# A minibinder against a Fusobacterium PTS subunit IIA

The starting design was a 63-residue minibinder that laid a β-strand and a long helix against its target, PTS sugar transporter subunit IIA from Fusobacterium sp. All structures and changes in binding described here came from calculation, not experiment.

Target sequence: MLKEILGNRINIVENVKDWEDAIRTAAKPLVDDLSVKESYLDAMINNVKKYGTYIVVASKVAMPHSRPEDGVNKNCLALLKINEGVFFGDDTDEEDRVHLVFVLGTTDNDSHINTLTQLMEVIDDEEKIDRLSEAKTVSEITELL

Starting binder: RFVAEIREVGDYYEGVIYDDSDGRPRVAFYFEAPRSPDAREAFEEIMEILLRARERRRARRRR

Co-folded model of the target and the binder:
Amino acid sequence: MLKEILGNRINIVENVKDWEDAIRTAAKPLVDDLSVKESYLDAMINNVKKYGTYIVVASKVAMPHSRPEDGVNKNCLALLKINEGVFFGDDTDEEDRVHLVFVLGTTDNDSHINTLTQLMEVIDDEEKIDRLSEAKTVSEITELL
Amino acid sequence: RFVAEIREVGDYYEGVIYDDSDGRPRVAFYFEAPRSPDAREAFEEIMEILLRARERRRARRRR
Repeated sequence: MLKEILGNRINIVENVKDWEDAIRTAAKPLVDDLSVKESYLDAMINNVKKYGTYIVVASKVAMPHSRPEDGVNKNCLALLKINEGVFFGDDTDEEDRVHLVFVLGTTDNDSHINTLTQLMEVIDDEEKIDRLSEAKTVSEITELL
Repeated sequence: RFVAEIREVGDYYEGVIYDDSDGRPRVAFYFEAPRSPDAREAFEEIMEILLRARERRRARRRR
């Protein structure tokens, strides 16, 4: 279950400053528990600066990630739900307003495929995305996952 | 239309989604995951899901 992979790394905030702050805020639990290094956060932010909004994988959903060698210590996943949303990229397109930020760290072992598969079930489900985006509590989020 | 391509590059699967709407493919998304001997089919399914999600997002955009 995706909620088991996430564990205690589900957080809700009202707002963030911008997309960079969204990535740093979403990734903070992973830095704090040593799943990733600070360099991994820098790498994810640099990727967005270089390649644009490619990490917006579905309406309302961003999946920041980078290569394992950029600073992933163990397979990990964190979710930040942003109540007011934040634009990744140009703020003229509501499809770039993100409410759900899944920070993904993968290593060289086989368990990462299971994490990715479970995450894809959410990404492929527009109704679940909408309900997650409207959730008010962490408990509501875990019940949907 | 979006098209997905999967390659094995060293110890990684490399997945690329590109926009091929005008006959000149442009990279729209890329993703890399470490290879494993029995994970190729799972990675293919992951890329298909990402491709579907990108197509749905484009369909919802106002242009």

On the binder's third strand, Phe29, Tyr30 and Phe31 covered target residues including Tyr54, Val57, Met63 and Leu116. Along its helix, Ile46, Ile49 and Leu50 gathered around target Met120, while a run of arginines met the target's Asp93, Glu95, Asp96, Asp124 and Glu126. Each variant was made from, and compared with, the best design so far, called the parent.

## 1. Ala53Leu

Ala53, in the binder's helix, rested against target Ala58. Replacing it with leucine was predicted to be harmless but no improvement, and the parent was kept. The longer side chain also reached target Val57 and Ile123, but binder Tyr30 lost target Tyr51 and Tyr54, which may have offset the gain.

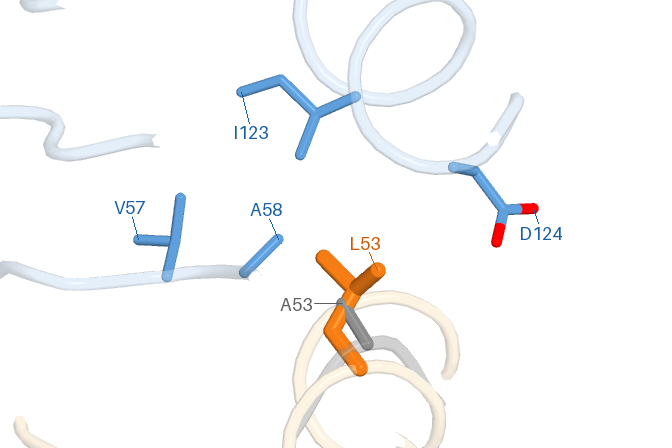
Ala53Leu near target Val57, Ala58, Ile123 and Asp124, with the old side chain gray, the new one orange and target residues blue. The close-ups each come from a single predicted structure, whose polar contacts are dashed; only those that persist from model to model count as bonds in the text.

## 2. Ile49Phe, Leu50Glu and Arg52Tyr

In the helix, Ile49 touched target Met120 and Asp124, Leu50 touched Val57 and Met120, and Arg52 formed a salt bridge with Asp124. The variant ranked far worse, and its placement on the target was uncertain. Putting a carboxylate against a nonpolar patch and removing a salt bridge were both plausible costs, but their effects could not be separated.

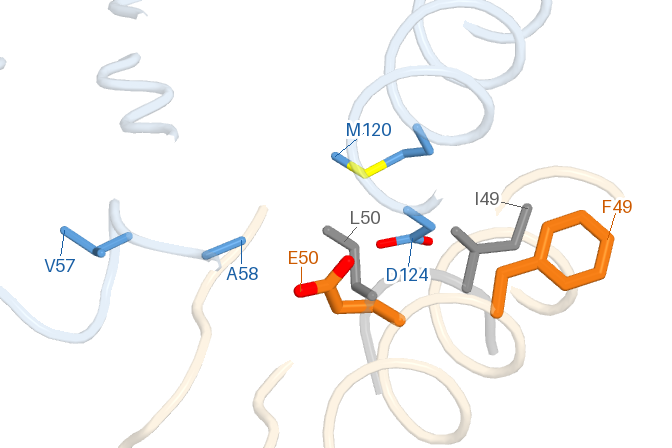
Ile49Phe and Leu50Glu beside target Val57, Ala58, Met120 and Asp124.

## 3. Glu32Tyr, Ala33Thr and Arg52Lys

On the third strand, Glu32 paired with target Arg67, and Ala33 grazed His112 and Leu116; helical Arg52 paired with target Asp124. The calculation had no real preference, so the parent stayed. Tyr32 lay against target Arg67 and hydrogen-bonded to it, while Thr33 bonded to His112 and touched Ile113. Lys52 found no lasting partner, so gains and losses may have balanced.

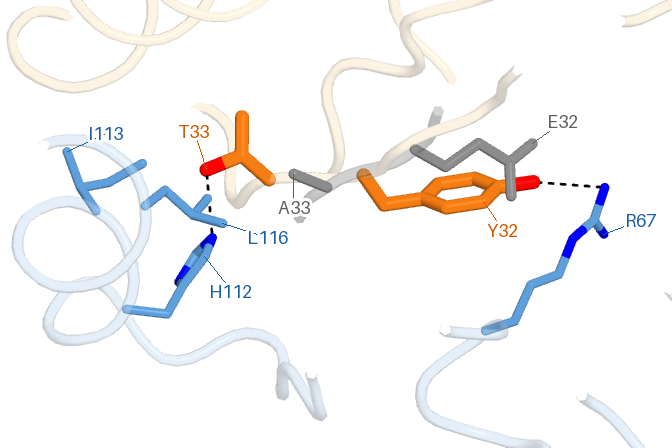
Glu32Tyr and Ala33Thr with target Arg67, His112, Ile113 and Leu116.

## 4. Ile49Leu, Arg52Gly and Arg56Lys

All three helix residues contacted target Asp124. Ile49 also touched the target's Met120, and Arg56 engaged Glu126 and the backbone of Ile123. These substitutions were expected to reduce affinity, and no reliable binding geometry emerged. Glycine cannot form a salt bridge and lysine offers fewer hydrogen bonds than arginine, so a weaker hold on this acidic patch was one possible cause.

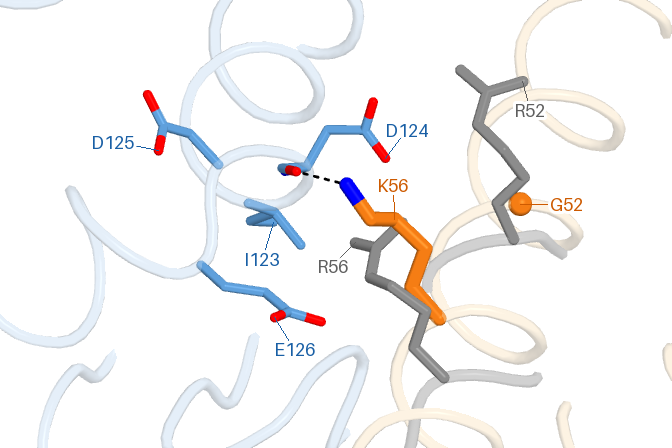
Arg56Lys and Arg52Gly near target Ile123, Asp124, Asp125 and Glu126.

## 5. Tyr30Asp, Glu32Gln and Pro34Arg

Along the third strand, Tyr30 met target Tyr51 and Tyr54, Glu32 met Arg67, and Pro34 met Thr107, Asp108 and His112. The variant ranked level with the parent and was not adopted. None of the new side chains engaged the target firmly, although binder Phe43 picked up target Ile113. The contacts did not readily explain why so much loss was tolerated.

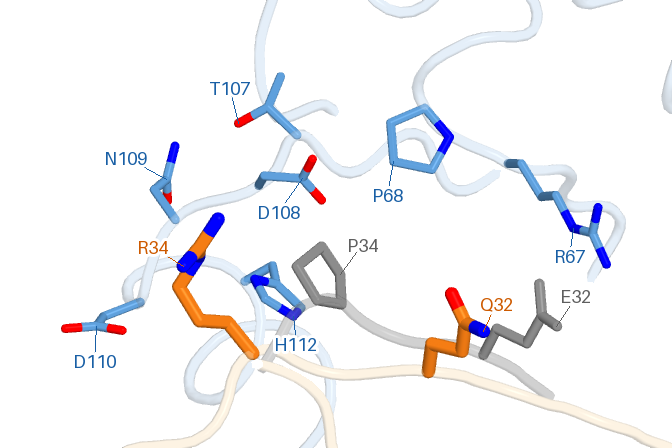
Pro34Arg and Glu32Gln with target Arg67, Pro68, Thr107 to Asp110 and His112.

## 6. Ala33Val

Ala33, on the third strand, only brushed target His112 and Leu116. Valine was predicted to be helpful, and this variant became the parent. Val33 made firm contact with both residues. Its branched, nonpolar side chain suits a β-strand and probably filled space that alanine had left open.

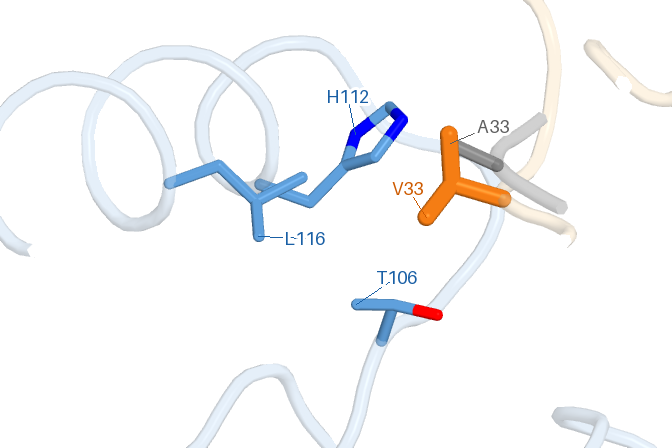
Ala33Val beside target Thr106, His112 and Leu116.

## 7. Tyr12Phe, Val27Leu, Leu50Gly and Ala53Leu

Tyr12, on the second strand, touched target Pro68 and hydrogen-bonded to Glu69, whereas Val27, on the third, had no regular partner. In the helix, Leu50 contacted target Val57, Met120 and Ile123, and Ala53 contacted Ala58. The calculation strongly favored this set, and all four substitutions were carried forward.

Leu27 reached target Tyr51 and Tyr54, Leu53 met Ala58 and Ile123, and Phe12 lightly touched Asp108. Gly50 made little contact, but binder Phe29 now reached target Met120. Removing the side chain at 50 may have made room for Phe29 and Leu53, which would fit the earlier neutral result for Ala53Leu alone. No single substitution could be credited.

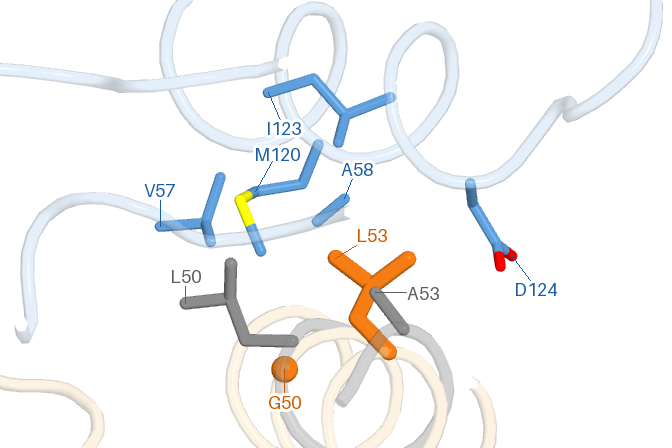
Ala53Leu and Leu50Gly among target Val57, Ala58, Met120, Ile123 and Asp124.

## 8. Phe31Tyr, Ala39Lys, Arg52Lys and Leu53Val

Phe31, on the third strand, sat among target Met63, His65, Leu104 and Leu116. In the helix, Ala39 skimmed target Ile113, Arg52 paired with Asp124, and Leu53 touched Ala58 and Ile123. The combination was predicted to be very harmful and could not be placed with confidence. A hydroxyl in Phe31's largely nonpolar pocket was one suspect among several; Arg52Lys had already appeared in a neutral variant.

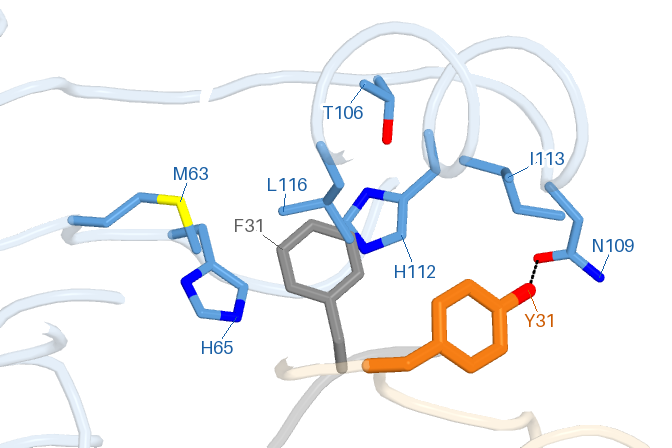
Phe31Tyr with target residues including Met63, His65, His112 and Leu116.

## 9. Asp11Pro, Val16Arg and Glu32Tyr

Neither Asp11, in a loop, nor Val16, on the second strand, made sustained target contact, and Glu32 formed its salt bridge with target Arg67. This variant ranked better and replaced the parent.

Tyr32 spread across target His65 to Pro68 and Thr106, hydrogen-bonding to the backbones of Ser66 and Thr106. Binder Glu14 took over the Arg67 salt bridge, and Phe12 settled against target Arg67 and Pro68. Pro11 only grazed the target and Arg16 had no partner, making Tyr32 the likeliest contributor, though it was not isolated. Its narrower contacts in variant 3 suggested that it depended on its neighbors.

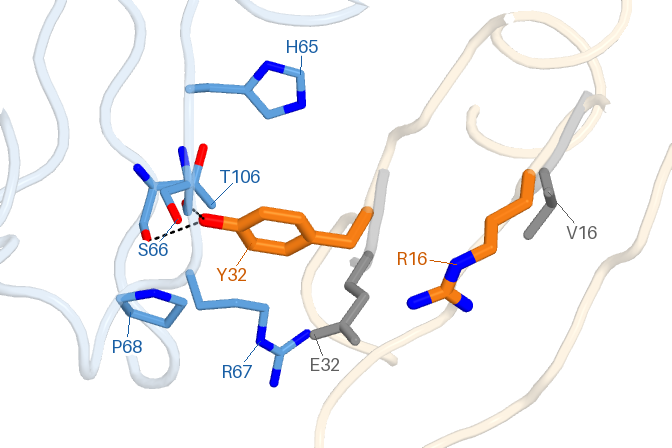
Glu32Tyr and Val16Arg with target His65, Ser66, Arg67, Pro68 and Thr106.

## 10. Tyr30Glu

Tyr30 touched target Tyr54 and His65, and its backbone hydrogen-bonded to His65. Glutamate was expected to leave affinity essentially unchanged, and the parent was retained. Glu30 kept the Tyr54 contact and the backbone bond while adding another hydrogen bond to His65. As in variant 5, the ring at this strand position appeared dispensable.

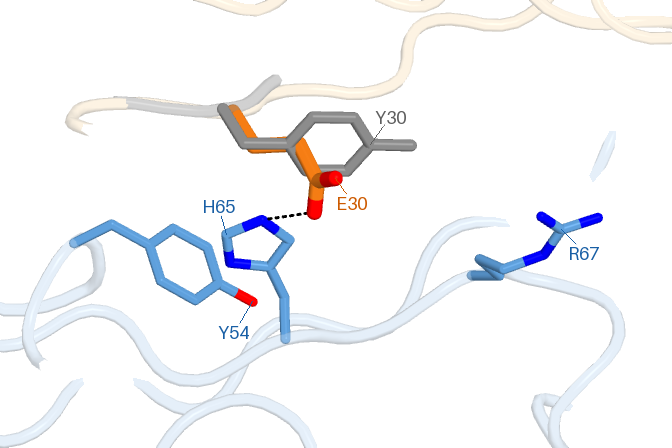
Tyr30Glu near target Tyr54, His65 and Arg67.

## 11. Ile46Leu

Ile46 faced the target helix bearing Leu116, Thr117 and Met120. Its isomer leucine ranked far worse. Leu46 still touched target Leu116 and Met120 but lost Thr117, and farther away binder Tyr32 let go of target Thr106. The different branching may have shifted how the binder sat, although the contact changes were modest for so large a penalty.

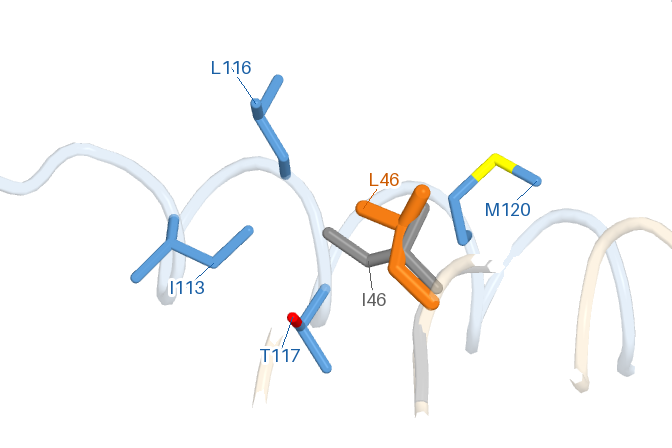
Ile46Leu against target Ile113, Leu116, Thr117 and Met120.

## 12. Tyr30Glu, Asp38Gly and Glu55Arg

Tyr30 contacted target Tyr54 and His65, while the helix residues Asp38 and Glu55 had no consistent target partners. The calculation disfavored this variant. Glu30 kept the Tyr54 contact and backbone bond, and Gly38 and Arg55 stayed clear of the target. Since Tyr30Glu alone was neutral, the cost probably involved the other two. Glycine may have loosened the helix, or the added positive charge may have mattered; binder Arg16 now lay close to target Arg67.

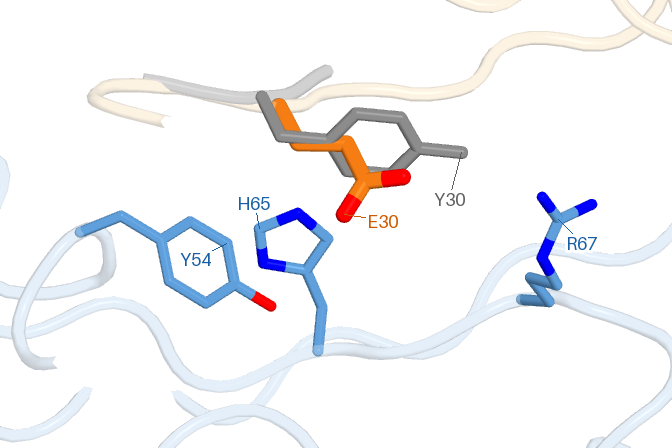
Tyr30Glu with target Tyr54, His65 and Arg67.

## 13. Phe12Tyr, Phe43Leu, Ile49Leu and Arg61Met

Phe12 lay against target Arg67, Pro68 and Asp108. Along the helix, Phe43 brushed target Ile113, Ile49 touched Met120 and Asp124, and Arg61 paired with Asp93 and Asp96. A large drop in affinity was predicted. Leu49 kept its partners, but Leu43 had none and Met61 lost the salt bridges. Tyr12 hydrogen-bonded to target Glu69, while binder Tyr32 lost target Thr106. Disruption at either end of the interface could have been responsible.

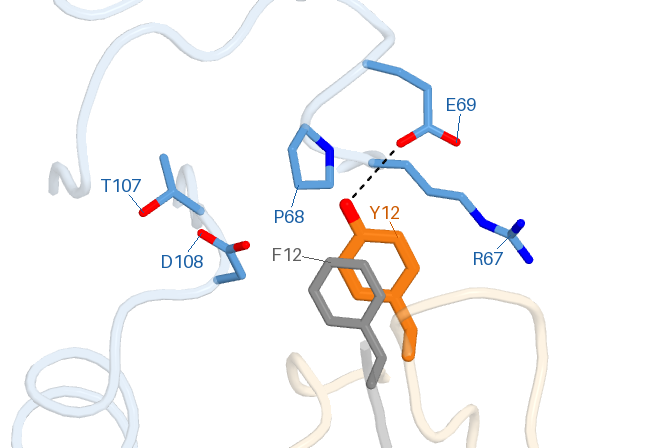
Phe12Tyr beside target Arg67, Pro68, Glu69, Thr107 and Asp108.

## 14. Glu14Gln, Leu27Val, Ala28Phe and Ala39Leu

On the strands, Glu14 paired with target Arg67, Leu27 touched Tyr51 and Tyr54, and Ala28 lay just within reach of Tyr54. Helical Ala39 had no stable contact. Together the substitutions were heavily disfavored, and the modelled complex was too uncertain to interpret. Losing the salt bridge, shortening residue 27 or crowding from the two larger side chains could each have contributed.

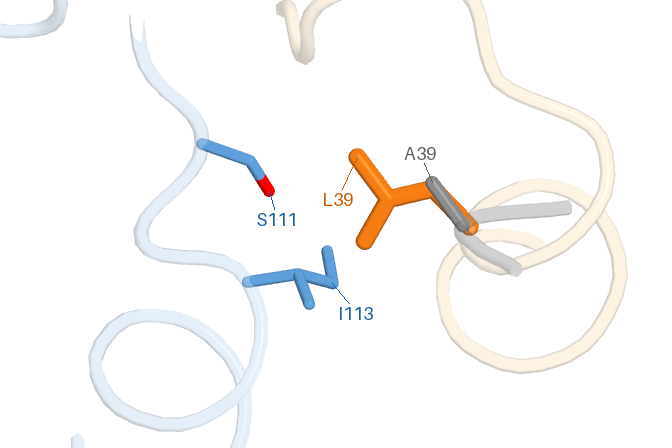
Ala39Leu, laid onto the parent's pose, near target Ser111 and Ile113.

## 15. Phe31Leu

Phe31 occupied the pocket lined by target Met63, Leu104 and Leu116. Leucine there was predicted to be harmful. Leu31 touched target His65 and Leu116 but no longer reached Met63 or Leu104, and binder Phe29 traded target Met120 for Met63. The smaller side chain apparently left the pocket underfilled.

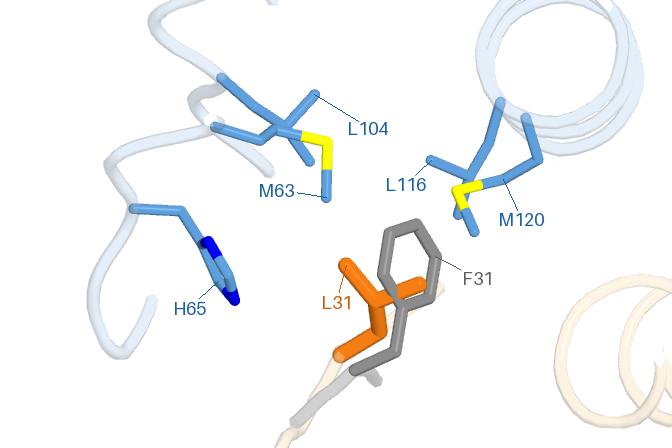
Phe31Leu among target Met63, His65, Leu104, Leu116 and Met120.

## 16. Phe12Tyr

Phe12, on the second strand, contacted target Arg67, Pro68 and Asp108. Restoring the original tyrosine, with no other change, was expected to reduce affinity sharply. Tyr12 kept only Asp108, and binder Tyr32 lost target His65 and Thr106. The Thr106 loss echoed variant 13, suggesting that the hydroxyl prevented the two rings from fitting the target together.

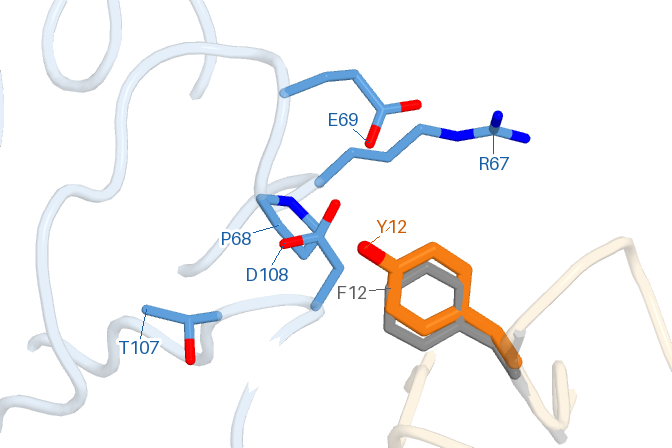
Phe12Tyr with target Arg67, Pro68, Glu69, Thr107 and Asp108.

## The overall design and what the target favors

Variant 9 was the best design, ranking far better than the start with a confidently predicted interface. It carried Asp11Pro, Tyr12Phe, Val16Arg, Val27Leu, Glu32Tyr, Ala33Val, Leu50Gly and Ala53Leu.

Final binder: RFVAEIREVGPFYEGRIYDDSDGRPRLAFYFYVPRSPDAREAFEEIMEIGLRLRERRRARRRR

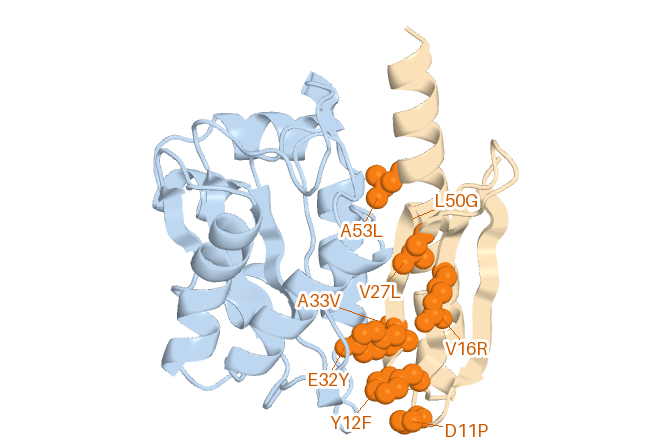
The final complex, with the target pale blue, the binder pale orange and side chains that differ from the start as orange spheres.

The predictions favored a closely fitted nonpolar center: binder Phe31 against target Met63, Leu104 and Leu116, Ile46 against Leu116, Thr117 and Met120, and Val33 near the target's His112 and Ile113. Beside it, they favored the binder rings Phe12 and Tyr32 around target Arg67 and Pro68, with Glu14 supplying the opposite charge. Leu27, Gly50 and Leu53 were supported only as part of a group.

The target's acidic edge, from Asp93 to Asp96 and at Asp124 and Glu126, was met by binder arginines at 52, 56, 57, 60 and 61, although none was tested alone. Binder position 30 tolerated an acidic side chain. The clearest changes to avoid looked conservative: leucine at 31 or 46, and tyrosine at 12 alongside Tyr32. At these positions the calculation appeared to reward exact shape more than general chemical similarity.